Interviewer: An arginine on a helix, with lysines close by, marks this site on the large ribosomal subunit protein uL29 from Chloroflexota. The target sequence is: MRVHDVRELNDDQLREELTKAYREYQNLRFRMTTNQLPDTNQPKLVRKSIARLKTIMRERGLDQ

The starting binder is an antibody Fv: VH: EVQLVQSGAEVKKPGESLKISCKGSGYTSDGYDLGWVRQMPGKGLEWMGLISPVLGETEYSPSFQGQVTISADKSITTAYLQWSSLKASDTAMYYCARADIAMTDTFDSWGQGTLVTVSS VL: DIVMTQTPLSSPVTLGQPASISCRSSQSLVDSDGDTGLSWLQQRPGQPPRLLIYEASSRASGVPDRFSGSGAGTDFTLKISRVEAEDVGVYYCMQSFKSPYTFGGGTKVEIK

Predicted complex (target, then binder):
Amino acid sequence: MRVHDVRELNDDQLREELTKAYREYQNLRFRMTTNQLPDTNQPKLVRKSIARLKTIMRERGLDQ
Amino acid sequence: EVQLVQSGAEVKKPGESLKISCKGSGYTSDGYDLGWVRQMPGKGLEWMGLISPVLGETEYSPSFQGQVTISADKSITTAYLQWSSLKASDTAMYYCARADIAMTDTFDSWGQGTLVTVSS
Amino acid sequence: DIVMTQTPLSSPVTLGQPASISCRSSQSLVDSDGDTGLSWLQQRPGQPPRLLIYEASSRASGVPDRFSGSGAGTDFTLKISRVEAEDVGVYYCMQSFKSPYTFGGGTKVEIK
Repeated sequence: MRVHDVRELNDDQLREELTKAYREYQNLRFRMTTNQLPDTNQPKLVRKSIARLKTIMRERGLDQ
Repeated sequence: EVQLVQSGAEVKKPGESLKISCKGSGYTSDGYDLGWVRQMPGKGLEWMGLISPVLGETEYSPSFQGQVTISADKSITTAYLQWSSLKASDTAMYYCARADIAMTDTFDSWGQGTLVTVSS
Repeated sequence: DIVMTQTPLSSPVTLGQPASISCRSSQSLVDSDGDTGLSWLQQRPGQPPRLLIYEASSRASGVPDRFSGSGAGTDFTLKISRVEAEDVGVYYCMQSFKSPYTFGGGTKVEIK
């Protein structure tokens, strides 16, 4: 998800997308440790999404 | 203002250990990795690896895997680069840089460099 | 590993004239989000590297508008529209699309 798309999300959508991204990342890490994921850039894309979501949440004062 | 302040220059002998540091300030560590880049005298830049405090991951360039240890202390926004046994070929300038993972790990801020000299 | 090939190795330029630096990658640097993992760095003599351009064409904060980046896929260009004395140094392209991250060999810009 590109940063400008993230900025269009409301506060509830931001929280939902962040939860989904963390779940996706956990699944990718499990698949990598069991060699079920071929050599791809998928983990990097999920890291980018998490970072973009956290950046916008911090700007809106929604972070812990 | 974002600043990356590295530890001072080091003069060492082969076989000695070394740990150098890079302390970040003026930002929170969320959404950023810290990387290490080597520049041998008169040569170009070489990526050594990254540490991601957000996800608890460290990545190494294959050329440096097993040669150095990259670690971090997130509570003080500090990354470290360590050698257990220095070689003369480790003589170089070492830069830390902040990678914005939202912008494809663009290195948007750089430390002043730490010169490491390893000689008999 | 993604190989970054930079030309020319040296670019002597008359003050006030343009300079153009080429960088070619062995693989596309565009991800599925459409983001390009290509940046340009400037290293002035005796100084650490400095970010000039990110995402192939976006100028970093504080970088003069005489610096511009262009390109897509595998072929990228940094242009300096009017070279000034402070622009002397070595310029590097860098890909951060896929680990291990790699740099071009550098282009030395100097005033002739």

How should we read its mutants?

Designer: Every structure and effect on binding here is a model's presumably sensible guess, and none is measured. Each mutant is made from and compared with the incumbent, the best design so far. Binder residues carry HC or LC for the heavy or light chain, numbered sequentially along each. Unprefixed residues, like that arginine, R47, are the target's.

Interviewer: What does HC L55H do?

Designer: Predicted affinity decreases. The leucine, in CDR-H2, rests against Y25 and R47. With histidine the antibody sits differently, and this position meets Y22, R23 and Q26, apparently a poorer arrangement.

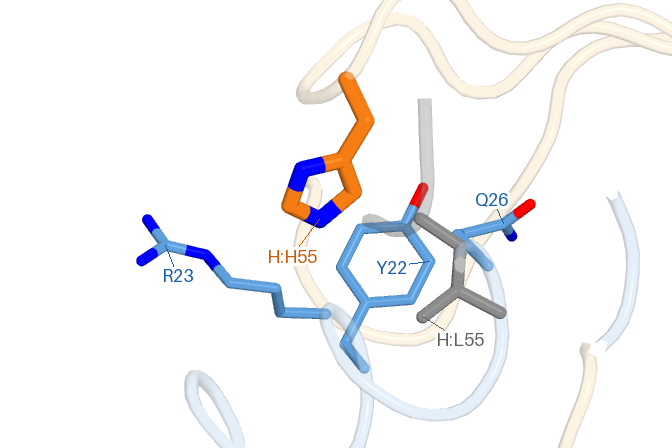
HC L55H near Y22, R23 and Q26, with the old binder overlaid on the new pose, the old side chain gray, the new one orange and target residues blue. These views use one predicted model apiece and draw its polar contacts as dashes; only those that persist from model to model count as bonds in the text.

Interviewer: And phenylalanine there, HC L55F?

Designer: That is also expected to hurt. The pose shifts again, trading Y25 and R47 for Y22, R23 and Q26. Perhaps a rigid ring fits poorly where the leucine sits.

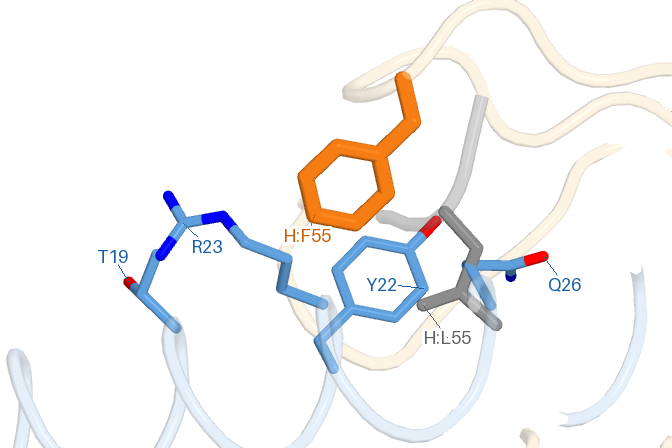
HC L55F with T19, Y22, R23 and Q26, the old binder overlaid on the new pose.

Interviewer: What about a positive charge, HC L55R?

Designer: It is predicted to diminish binding sharply. The leucine's contacts with Y25 and R47 give way to a complex the model cannot place reliably. Repulsion from R47 and nearby R29 is a plausible cause.

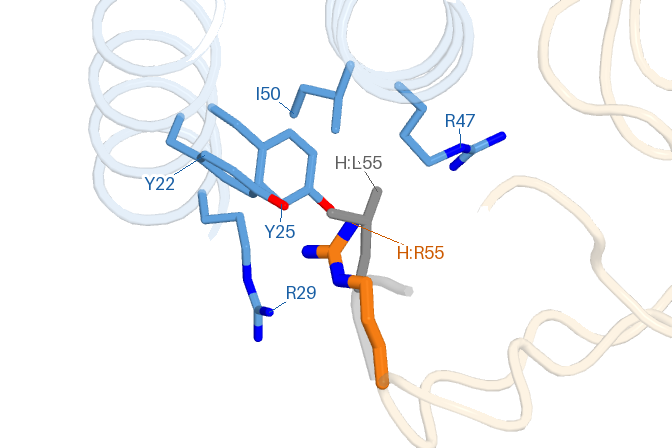
HC L55R superimposed on the incumbent's pose, near Y25, R29 and R47.

Interviewer: How does LC D31E with LC S96R fare?

Designer: The pair is inferior by the score. In the incumbent, LC D31 in CDR-L1 touches L45 and forms a salt bridge with K48, while LC S96 in CDR-L3 makes a backbone hydrogen bond to K44. The mutant docks differently, its glutamate grazing M32 and its arginine near the like-charged R29. Either edit could be responsible.

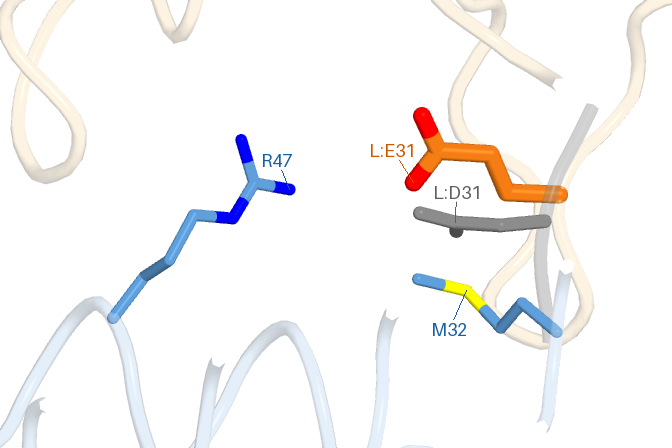
LC D31E with M32 and R47, the old binder overlaid on the new pose.

Interviewer: Suppose HC L55R comes with LC F97L?

Designer: That is computed to be strongly unfavorable. LC F97 only brushes N41 and K44, HC L55 lies against Y25 and R47, and their replacements yield no dependable pose. Since the arginine alone is very costly, this says little about LC F97L.

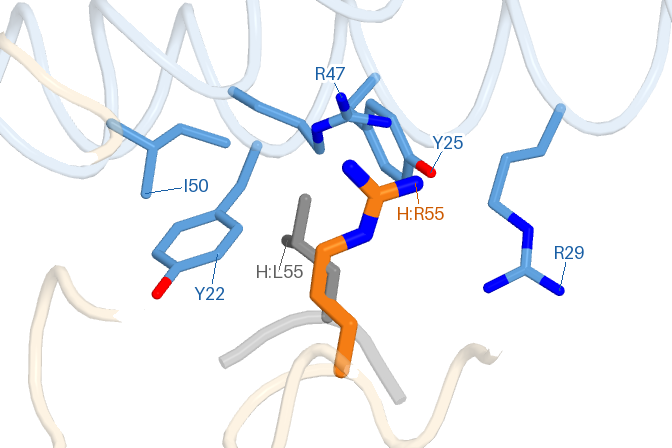
HC L55R from the double mutant, placed on the incumbent's pose near Y25, R29 and R47.

Interviewer: What happens with HC E59Q?

Designer: Predicted affinity decreases. This CDR-H2 glutamate hardly reaches R47, yet with glutamine the placement becomes uncertain. The amide keeps the size and drops the charge, so longer-range attraction may matter here.

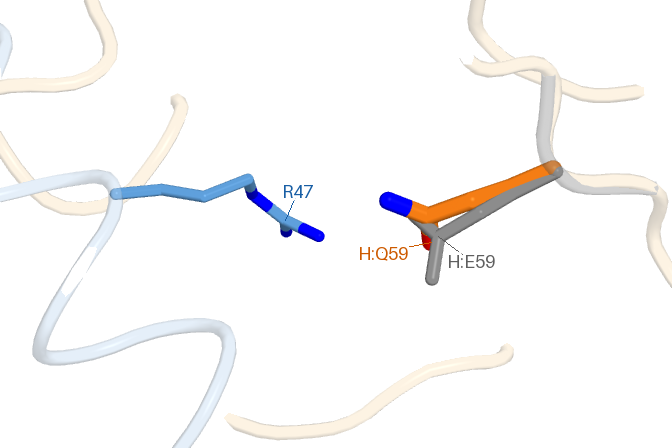
HC E59Q beside R47, mapped onto the incumbent's pose.

Interviewer: And HC T28R together with LC S96E?

Designer: They are expected to hurt badly. HC T28, in CDR-H1, skims R58, and LC S96 has its backbone bond to K44, but the mutant has no trustworthy pose. Arginine might repel R58, or glutamate might crowd its loop. The two effects cannot be separated.

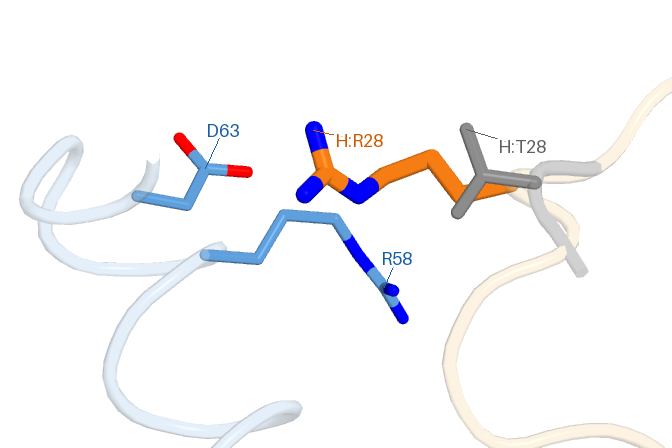
HC T28R near R58 and D63, superimposed on the incumbent's pose.

Interviewer: What comes of LC Y101R?

Designer: Predicted affinity decreases steeply. The tyrosine in CDR-L3 hydrogen-bonds to K44, whereas the arginine mutant finds no settled position. A positive side chain facing a lysine probably turns an attraction into a repulsion.

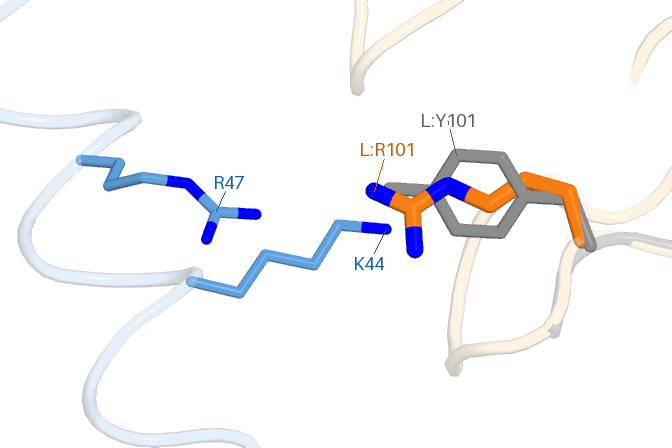
LC Y101R with K44 and R47, placed on the incumbent's pose.

Interviewer: How about a smaller residue in CDR-H2, HC L55T?

Designer: By the score it is far inferior. Threonine is short and branches near the backbone, so it may lose the leucine's contact with Y25 and R47 and offer nothing in exchange. With no reliable pose, that remains an inference.

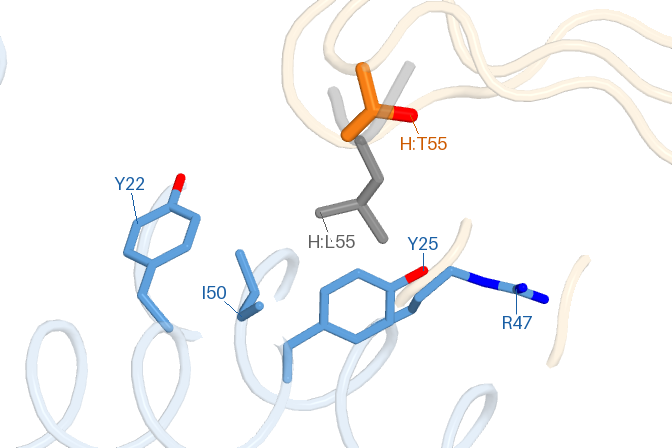
HC L55T among Y22, Y25, R47 and I50, mapped onto the incumbent's pose.

Interviewer: What does LC D35G do?

Designer: It is predicted to diminish binding greatly. This CDR-L1 aspartate forms salt bridges with both K48 and R52, and without it the docking is unresolved. Glycine removes the charge and may also loosen the loop.

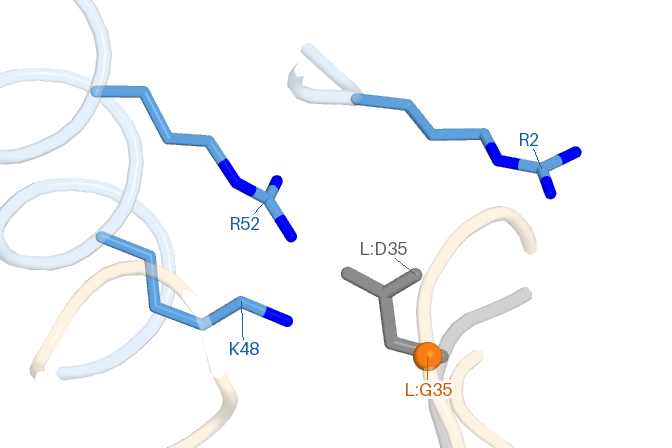
LC D35G near R2, K48 and R52, superimposed on the incumbent's pose.

Interviewer: And two hydrophobic edits, LC D33I and LC Y101L?

Designer: Together they are computed to be highly unfavorable. LC D33 lies against M1, hydrogen-bonds to its backbone and pairs with R52, while LC Y101 bonds to K44. Neither replacement can make those polar interactions, which may be why no clear pose emerges, though each edit's share is unknown.

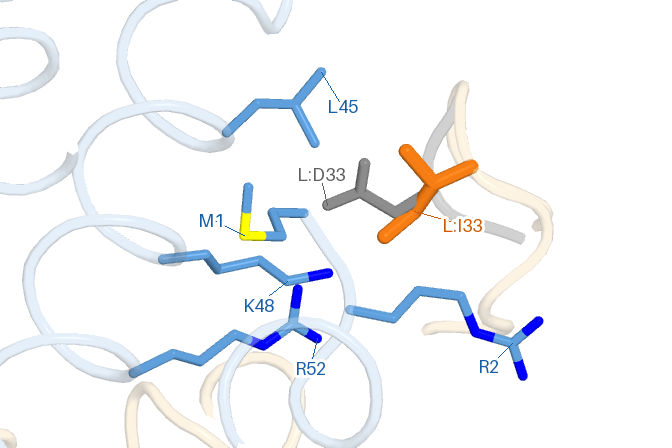
LC D33I with M1, R2, K48 and R52, placed on the incumbent's pose.

Interviewer: Where does HC E59W land?

Designer: It is expected to hurt a great deal. The glutamate's faint contact with R47 again gives way to an uncertain complex. Tryptophan costs more than glutamine, suggesting that bulk compounds the loss of charge. The starting design is still the incumbent.

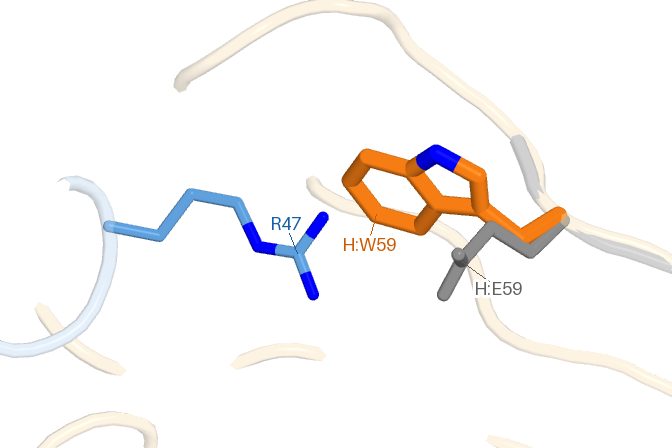
HC E59W beside R47, mapped onto the incumbent's pose.

Interviewer: What about LC Y101E?

Designer: Predicted affinity increases, and this mutant becomes the incumbent. The tyrosine's hydrogen bond to K44 becomes a salt bridge. Elsewhere, HC D105 gains a salt bridge with R47, and LC K98 settles against D39 and T40. Given the opposite result with arginine, complementary charge is the likely explanation.

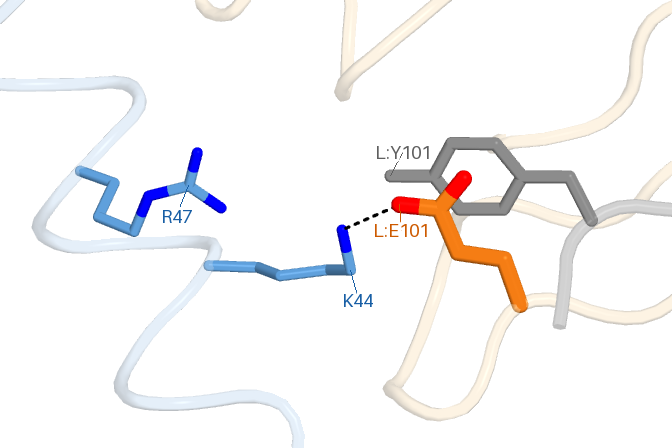
LC Y101E with K44 and R47.

Interviewer: On that background, what does HC L55D do?

Designer: It is predicted to boost binding, and is carried forward. Aspartate keeps the leucine's contact with Y25, gives up R47 and forms a salt bridge with R29. HC V54 now lies against Y25 and R47, and HC E59 pairs with R47, although HC E57 loses its hydrogen bond and packing with Y25. Charge probably supplies what the similarly small threonine lacks, but the earlier mutants here also lack LC Y101E, so the comparison is imperfect.

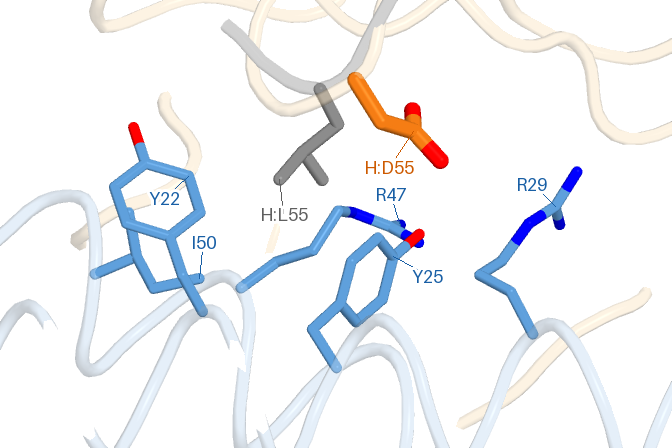
HC L55D among Y22, Y25, R29, R47 and I50.

Interviewer: How do HC G31I and HC I101M fare together?

Designer: The pair is superior by the score, and both edits are kept. In CDR-H1, glycine has no consistent target contact, whereas isoleucine reaches A51 and K54. In CDR-H3, methionine covers R47 and A51 just as its predecessor does. HC T28 gains contact with R58, and HC D30 gains packing and a salt bridge with K54. Meanwhile HC T104 loses its hydrogen bond to K48, and LC D33 its salt bridge with R52. Added nonpolar contact may outweigh those losses, but neither edit can be credited alone.

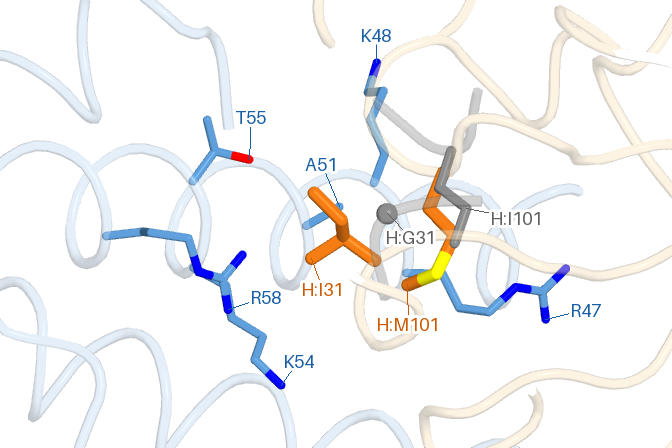
HC G31I and HC I101M with R47, K48, A51, K54, T55 and R58.

Interviewer: Which design ranks highest overall?

Designer: The one carrying LC Y101E, HC L55D, HC G31I and HC I101M, whose predicted binding is far better than the start's and whose interface is modelled with confidence. Its sequence is: VH: EVQLVQSGAEVKKPGESLKISCKGSGYTSDIYDLGWVRQMPGKGLEWMGLISPVDGETEYSPSFQGQVTISADKSITTAYLQWSSLKASDTAMYYCARADMAMTDTFDSWGQGTLVTVSS VL: DIVMTQTPLSSPVTLGQPASISCRSSQSLVDSDGDTGLSWLQQRPGQPPRLLIYEASSRASGVPDRFSGSGAGTDFTLKISRVEAEDVGVYYCMQSFKSPETFGGGTKVEIK

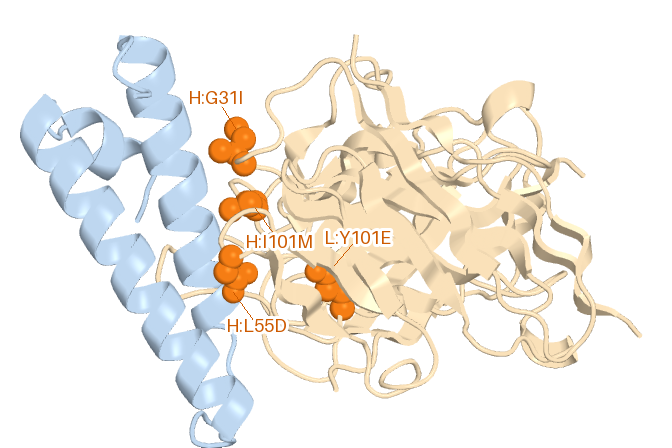
The whole final complex, with the target pale blue, the binder pale orange and side chains that differ from the start as orange spheres.

Interviewer: So what does this target want from a binder?

Designer: The predictions favor acidic side chains placed opposite its lysines and arginines. LC D31, LC D33 and LC D35 surround K48, with LC D35 also holding R52. LC E101 and HC D105 pair with K44, and R47 draws HC D33, HC E59 and HC D105. HC D55 meets R29, while HC D30 serves K54 and R58. Single edits support acids most directly at HC 55, HC 59, LC 35 and LC 101.

Among those charges, the model favors some nonpolar packing: HC V54 against Y22, Y25, R47 and I50, and HC I31 and HC M101 around A51.

The predictions argue against arginine at HC 55 or LC 101, rings or threonine at HC 55, and removing the acid at HC 59 or LC 35. Nor is extra glutamate a guarantee, since the double mutant containing LC S96E ranks poorly. An added acid is expected to help where it can reach a basic partner.